Target: DUF3892 domain-containing protein from Cellulomonas.

Target sequence: MSIRITHIRLSDGIRDHEHITDVRWTSREDHGEGVSSSAAVVKWIDKEGGRAFVGSNGTEQRVTTVHPAFGTAHLRTCADGSWTDNLLALDEF

Starting minibinder: GESIEELAERVKKKYGRIEGEELEEALEFLRSVGFSDSEIILALAVFAKDRNLERRKEHVRKLVEKYPSQEERIRILEEYLEDVLNR

Computed backbone of the complex, before any changes:
Amino acid sequence: MSIRITHIRLSDGIRDHEHITDVRWTSREDHGEGVSSSAAVVKWIDKEGGRAFVGSNGTEQRVTTVHPAFGTAHLRTCADGSWTDNLLALDEF
Amino acid sequence: GESIEELAERVKKKYGRIEGEELEEALEFLRSVGFSDSEIILALAVFAKDRNLERRKEHVRKLVEKYPSQEERIRILEEYLEDVLNR
């Protein structure tokens, strides 16, 4: 199963990766929709080999997990071996 | 470069500062884990950015557990705040 993340929810009105609390997504296989916590998606990617993406067609970027030395584990997009900020560009819900 | 005090001030200008009862609780906790003055300055800026006190305490406990060196903890906190400001 793989998902496309389309919307983010932010805590405390702070737009950064650590404050993404939830994501809204669609399944890329069956077009089902859902909402999951950021922590659940991190665990799903790390433990179950889940695949998540932002964007579509030729502009799709893979979502990866980040486990920093200080702060909350979180999600970021990645392109060409470098982190990008495409999750923070998504609409809020 | 930028001093610890200058970095912390930039964060507080963006996110505000903690005061009153919240400040007292933060200071009590930070002293209980043995933070130096420099670490306290940085941590208060972290707490101003992230107002969930229990999450902040958990992050600090993990930092102290994993990094017993004051110099390493200072560097890690500085890098976190710099990343926060440059996102």

All structures and binding effects here are computed, and only experiments could confirm them.

## Variant 1

What happens when the starting binder, the first reference, takes V46A, D50E, H59K and L77Q? V46, H59 and L77 touch target F70, H59 also meets target G71 and hydrogen-bonds to T72, and D50 lies near the target's like-charged D12.

Prediction: The set is strongly deleterious and yields no reliable pose. Losing greasy surface around target F70 may contribute.

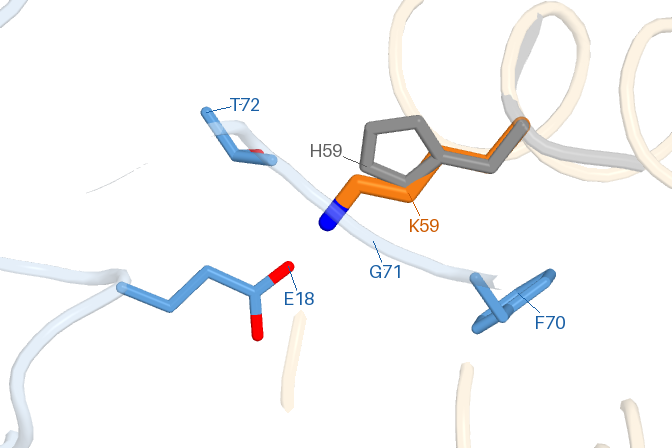
H59K is overlaid on the reference pose near target E18, F70, G71 and T72, with the old side chain gray, the new orange and the target blue. Only one of the repeated predictions is pictured each time, with dashes for its possible hydrogen bonds; a bond that most other predictions lack is treated as absent in the text.

## Variant 2

How do Y15M, I76L and Y80F fare? Y15 has no steady contact, I76 touches target A69, and Y80 lies against target F70 and E18, hydrogen-bonding to the latter.

Prediction: They rank far worse, with placement uncertain. Phenylalanine lacks the hydroxyl that binds target E18, one possible cause.

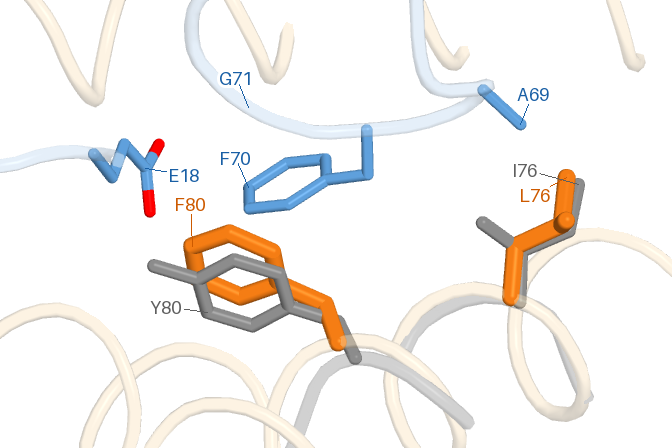
Y80F and I76L are overlaid on the reference pose near target E18, A69, F70 and G71.

## Variant 3

What about Y15I and I76M, again changing the uninvolved Y15 and the neighbor of target A69?

Prediction: The pair is strongly deleterious, without a dependable pose. Isoleucine's branched shape may matter at 76, or Y15 may support the fold.

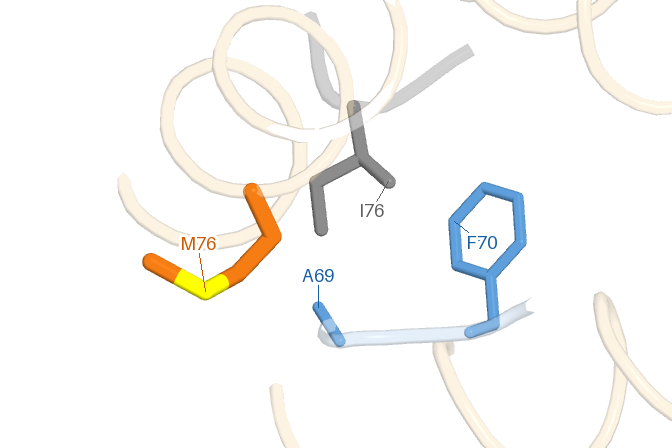
I76M appears with target A69 and F70.

## Variant 4

What do R56A, H59K, Y67F and E78K do? H59 contacts target F70, G71 and T72, Y67 grazes target A69, and R56 and E78 have no steady partner.

Prediction: The effect is neutral, and the reference stays. K59 keeps target F70 and G71 and forms a salt bridge with E18, but loses T72. Binder R51 reaches target I14, D50 leaves target D12, and I76 leaves target A69. Gains and losses may cancel.

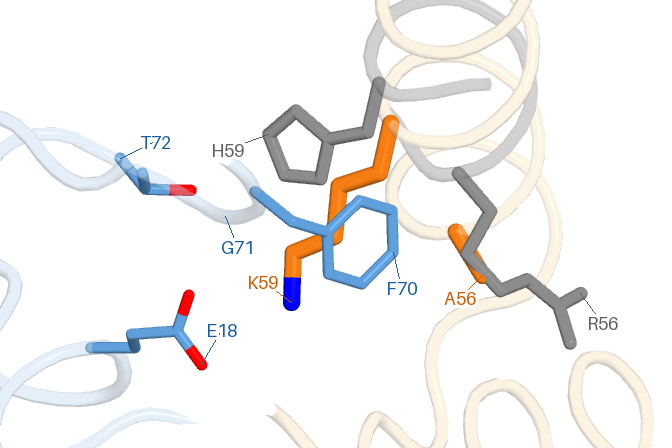
H59K and R56A appear with target E18, F70, G71 and T72.

## Variant 5

How does D50N combine with I76L? D50 sits near the acidic target D12, and I76 rests on target A69.

Prediction: The variant ranks worse, and its pose is unresolved. Removing a repulsive charge should help, so suspicion falls on I76L, though it is not isolated.

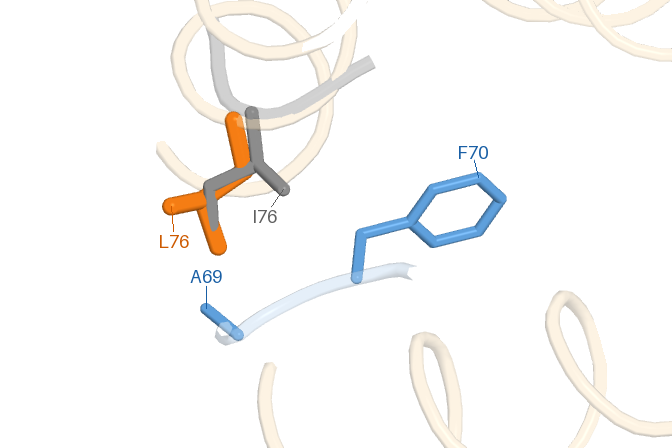
I76L appears with target A69 and F70.

## Variant 6

What follows from L63W and L77H, replacing two leucines against target F70?

Prediction: They are deleterious, leaving no trustworthy pose. Tryptophan may crowd the target's ring, while histidine makes its surroundings more polar.

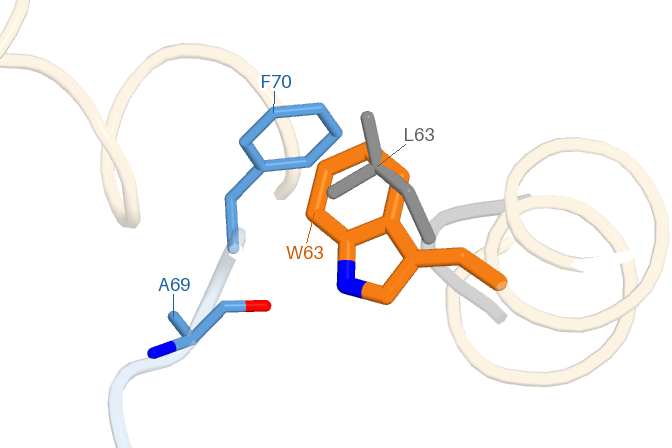
L63W is overlaid on the reference pose near target A69 and F70.

## Variant 7

How do H59E, Y67A, I76P and L77Q rank? H59 meets target F70 through T72, Y67 and I76 border target A69, and L77 touches target F70.

Prediction: Far worse, with no settled placement. Proline may disrupt helix 5, and E59 could repel target E18.

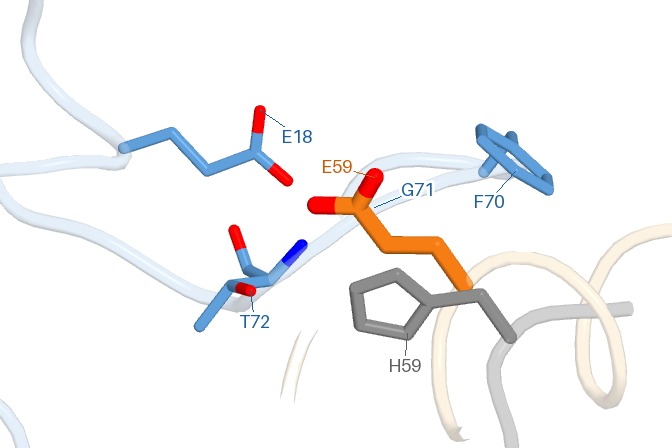
H59E is overlaid on the reference pose near target E18, F70, G71 and T72.

## Variant 8

What do V46A and K49H bring to helix 3? V46 touches target F70, and K49 forms salt bridges with target D16 and E18.

Prediction: The pair is beneficial and becomes the reference. H49 hydrogen-bonds to target D16, rests against E18 and H19, and makes a backbone hydrogen bond with H19. A46 still touches target F70, now joined by binder V60. Smaller side chains may allow a closer fit, outweighing the lost salt bridges.

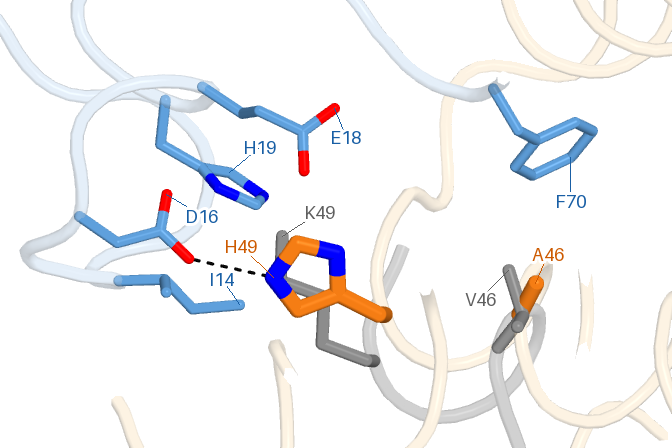
K49H and V46A appear with target I14, D16, E18, H19 and F70.

## Variant 9

What about H59V, L63F and Q70P? H59 touches target F70 and G71 and hydrogen-bonds to T72, L63 touches target F70, and binder Q70 has no steady contact.

Prediction: This ranks better, and all three swaps carry forward. V59 keeps target F70 and G71 but gives up T72, F63 meets target F70, and P70 stays uninvolved. A more hydrophobic enclosure for the target's ring plausibly helps.

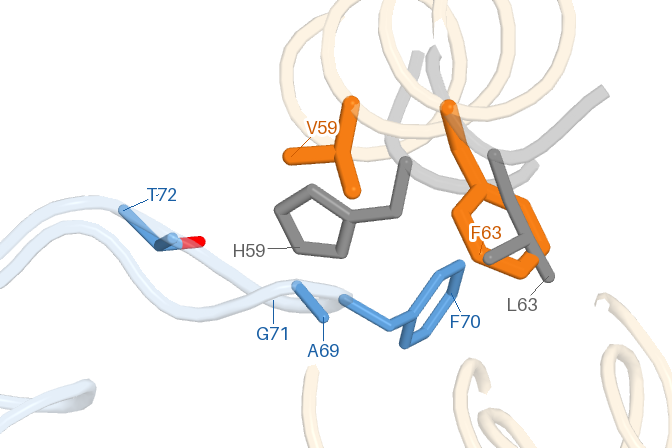
H59V and L63F appear with target A69, F70, G71 and T72.

## Variant 10

What happens with R55E, R56Q, Y80R and R87E? In the reference, R55 touches target T72, R56 pairs with target E18, R87 pairs with target D16 and E18, and Y80 contacts target E18, F70 and G71.

Prediction: The set is strongly deleterious and cannot be placed reliably. It strips positive charge from around an acidic patch and removes Y80's ring, either of which could be costly.

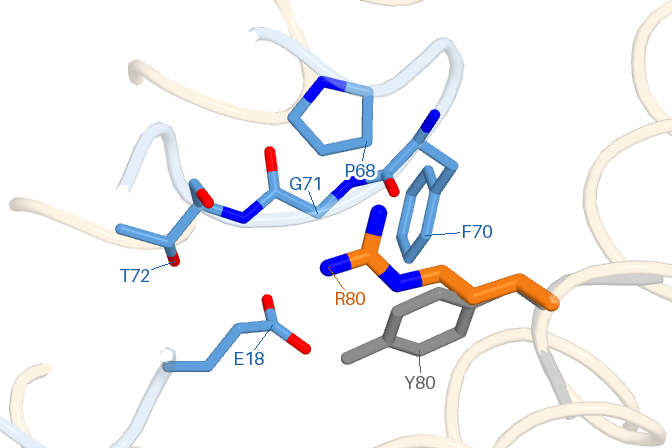
Y80R is overlaid on the reference pose near target E18, F70, G71 and T72.

## Variant 11

How do R51K, F63V and Y80Q fare? R51 grazes target D12, F63 and Y80 flank target F70, and Y80 also binds target E18.

Prediction: They rank far worse, with an uncertain pose. Removing two aromatic rings probably leaves target F70 poorly covered.

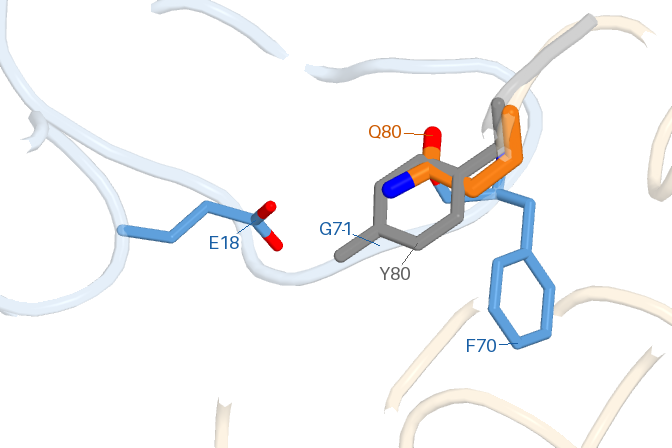
Y80Q is overlaid on the reference pose near target E18, F70 and G71.

## Variant 12

What do V59L, I76Q and R87Q do? V59 touches target F70 and G71, I76 touches target A69, and R87 bridges to target D16 and E18.

Prediction: The combination is deleterious. L59 retains only target G71, and polar Q76 still meets A69. Q87 touches target D16 and H17, hydrogen-bonding to H17's backbone. New links elsewhere, including binder Y15 to target D16 and binder D83 to target R76, apparently cannot offset the lost packing and salt bridges.

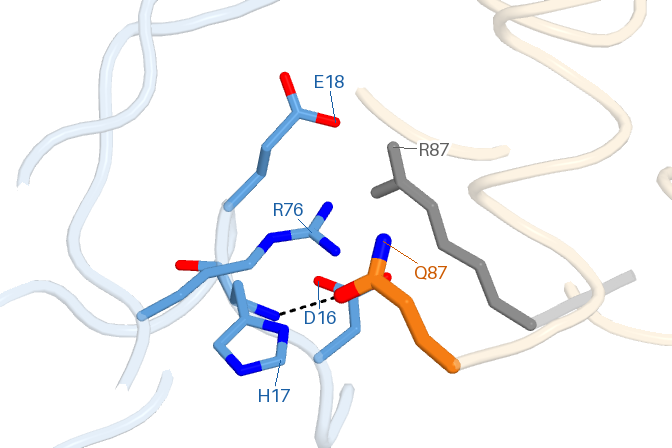
R87Q appears with target D16, H17, E18 and R76.

## Variant 13

What about Y15F, A46L, R55D and V60I? Y15 now touches target I14, R55 touches target T72, and A46 and V60 border target F70.

Prediction: The variant ranks far worse and lacks a credible pose. Two larger side chains may crowd target F70, and D55 adds negative charge near an acidic surface.

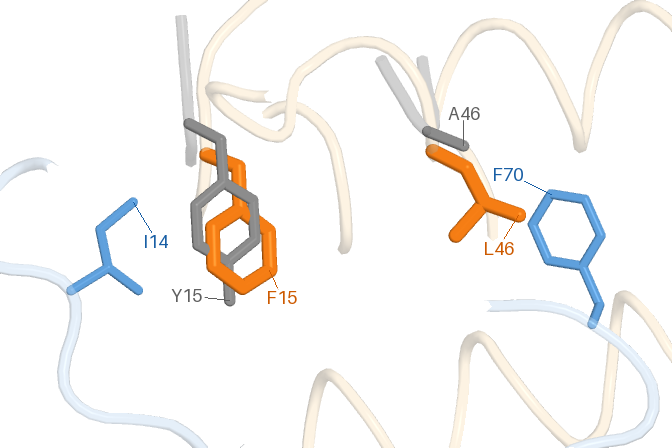
A46L and Y15F appear with target I14 and F70.

## Variant 14

How do V59M and L77N rank? Both original residues touch target F70, and V59 also meets G71.

Prediction: Far worse, with placement unresolved. Asparagine is probably too polar for this hydrophobic spot, though methionine's share is unknown.

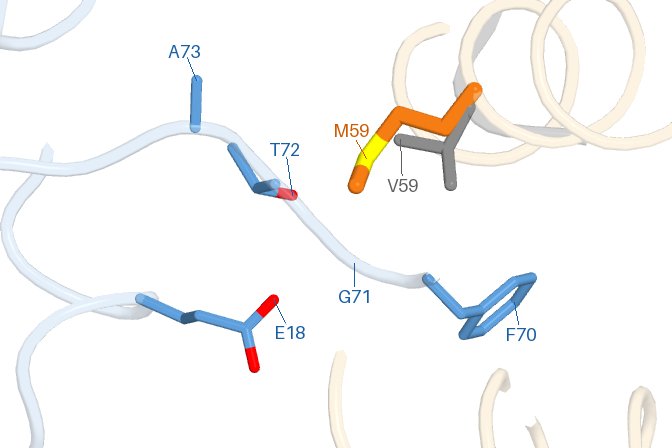
V59M is overlaid on the reference pose near target E18, F70, G71 and T72.

## Variant 15

What follows from H49Q, F63L, I76W and Y80T? H49 contacts target D16, E18 and H19, F63 meets target F70, I76 meets target A69, and Y80 spans target E18, F70 and G71.

Prediction: They are strongly deleterious, giving no dependable pose. Both the polar and hydrophobic patches change, so the cause cannot be singled out.

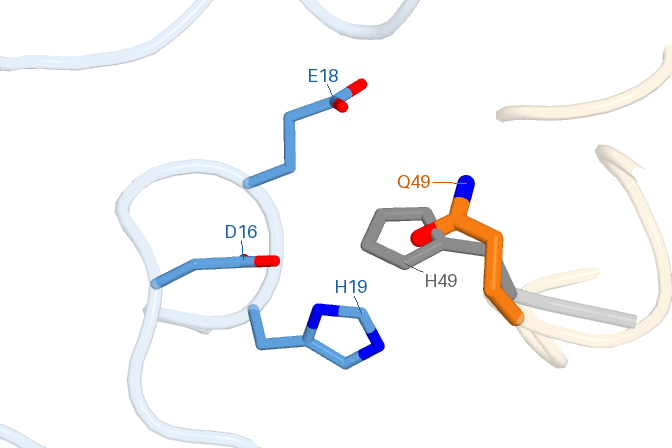
H49Q is overlaid on the reference pose near target D16, E18 and H19.

## Variant 16

What do Y67F, Y80R and R87Y do? Y67 rests on target A69, Y80 links target E18 with F70 and G71, and R87 pairs with target D16 and E18.

Prediction: They rank far worse, without a convincing pose. Y67F appeared in a neutral set earlier, which points toward the other two swaps.

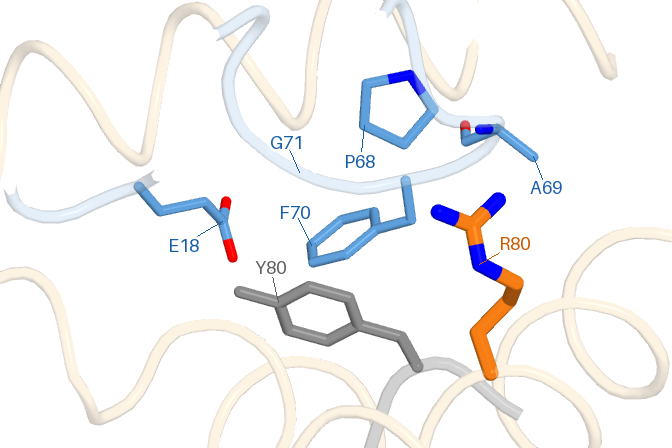
Y80R is overlaid on the reference pose near target E18, A69, F70 and G71.

## Variant 17

How do I4P, K13R, R56I and E78K fare? Only R56 has a steady contact, a salt bridge with target E18.

Prediction: The set is beneficial and becomes the reference. I56 lies against target F70, while the other three remain uninvolved. Binder H49 trades packing on target H19 for D16, and R51 reaches target I14 and H19. Extra hydrophobic cover is the likeliest explanation, though no swap is isolated.

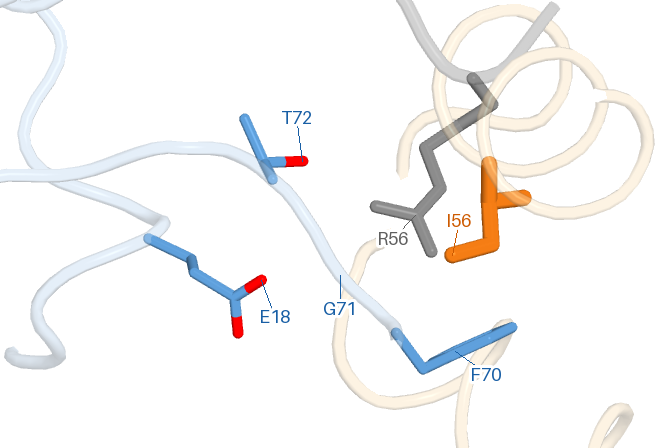
R56I appears with target E18, F70, G71 and T72.

## Variant 18

What about K12Y, R31K and E65K, at binder positions with no steady target contact?

Prediction: They are neutral and are not kept. The new residues make no steady contact either, which probably explains the result.

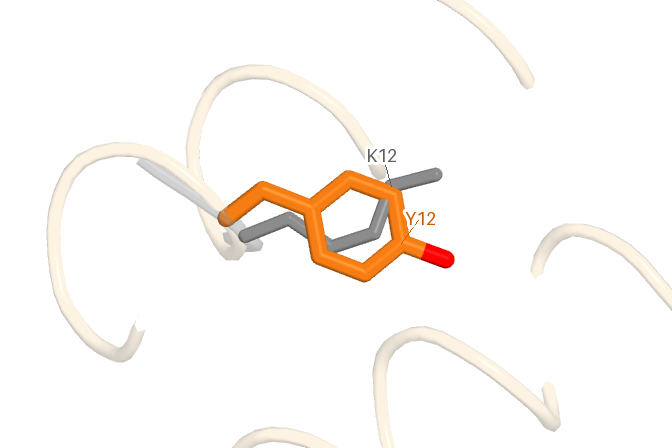
K12Y is shown with no target residue close enough to draw.

## What the target wants

Variant 17 is the best overall, ranking far better than the start with a confidently modelled interface. It carries I4P, K13R, V46A, K49H, R56I, H59V, L63F, Q70P and E78K.

Final sequence: GESPEELAERVKRKYGRIEGEELEEALEFLRSVGFSDSEIILALAAFAHDRNLERIKEVVRKFVEKYPSPEERIRILKEYLEDVLNR

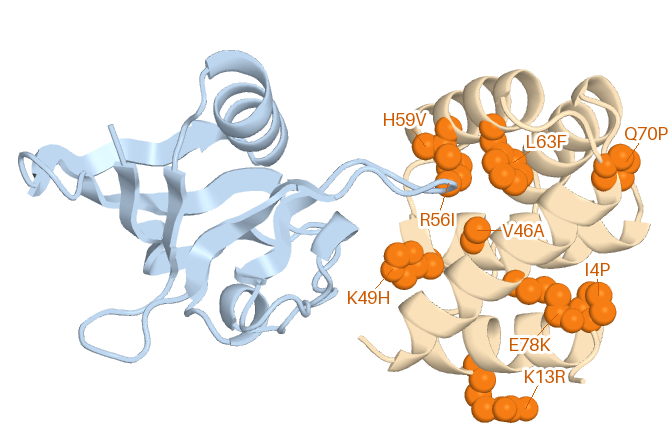
The final complex shows the target in pale blue, the binder in pale orange and the changed side chains as orange spheres.

The predictions favor a fitted hydrophobic pocket around target F70: small A46, branched I56, V59, V60 and L77, and aromatic F63 and Y80. Binder Y80 also hydrogen-bonds to target E18, while Y67 and I76 cover target A69.

Around the acidic target D16 and E18, they favor hydrogen-bonding H49 and positive R87. Binder R55 binds the backbone of target E18, Y15 and R51 cover target I14, and D83 pairs with target R76. Not every salt bridge seems necessary, since those at binder positions 49 and 56 disappear in improved variants.

The predictions argue against polar residues at 77, overfilling the pocket, and adding acids near target D16 and E18. Every variant replacing binder Y15, I76, L77, Y80 or R87 ranks lower, though always alongside other swaps, so keeping these residues is the cautious choice.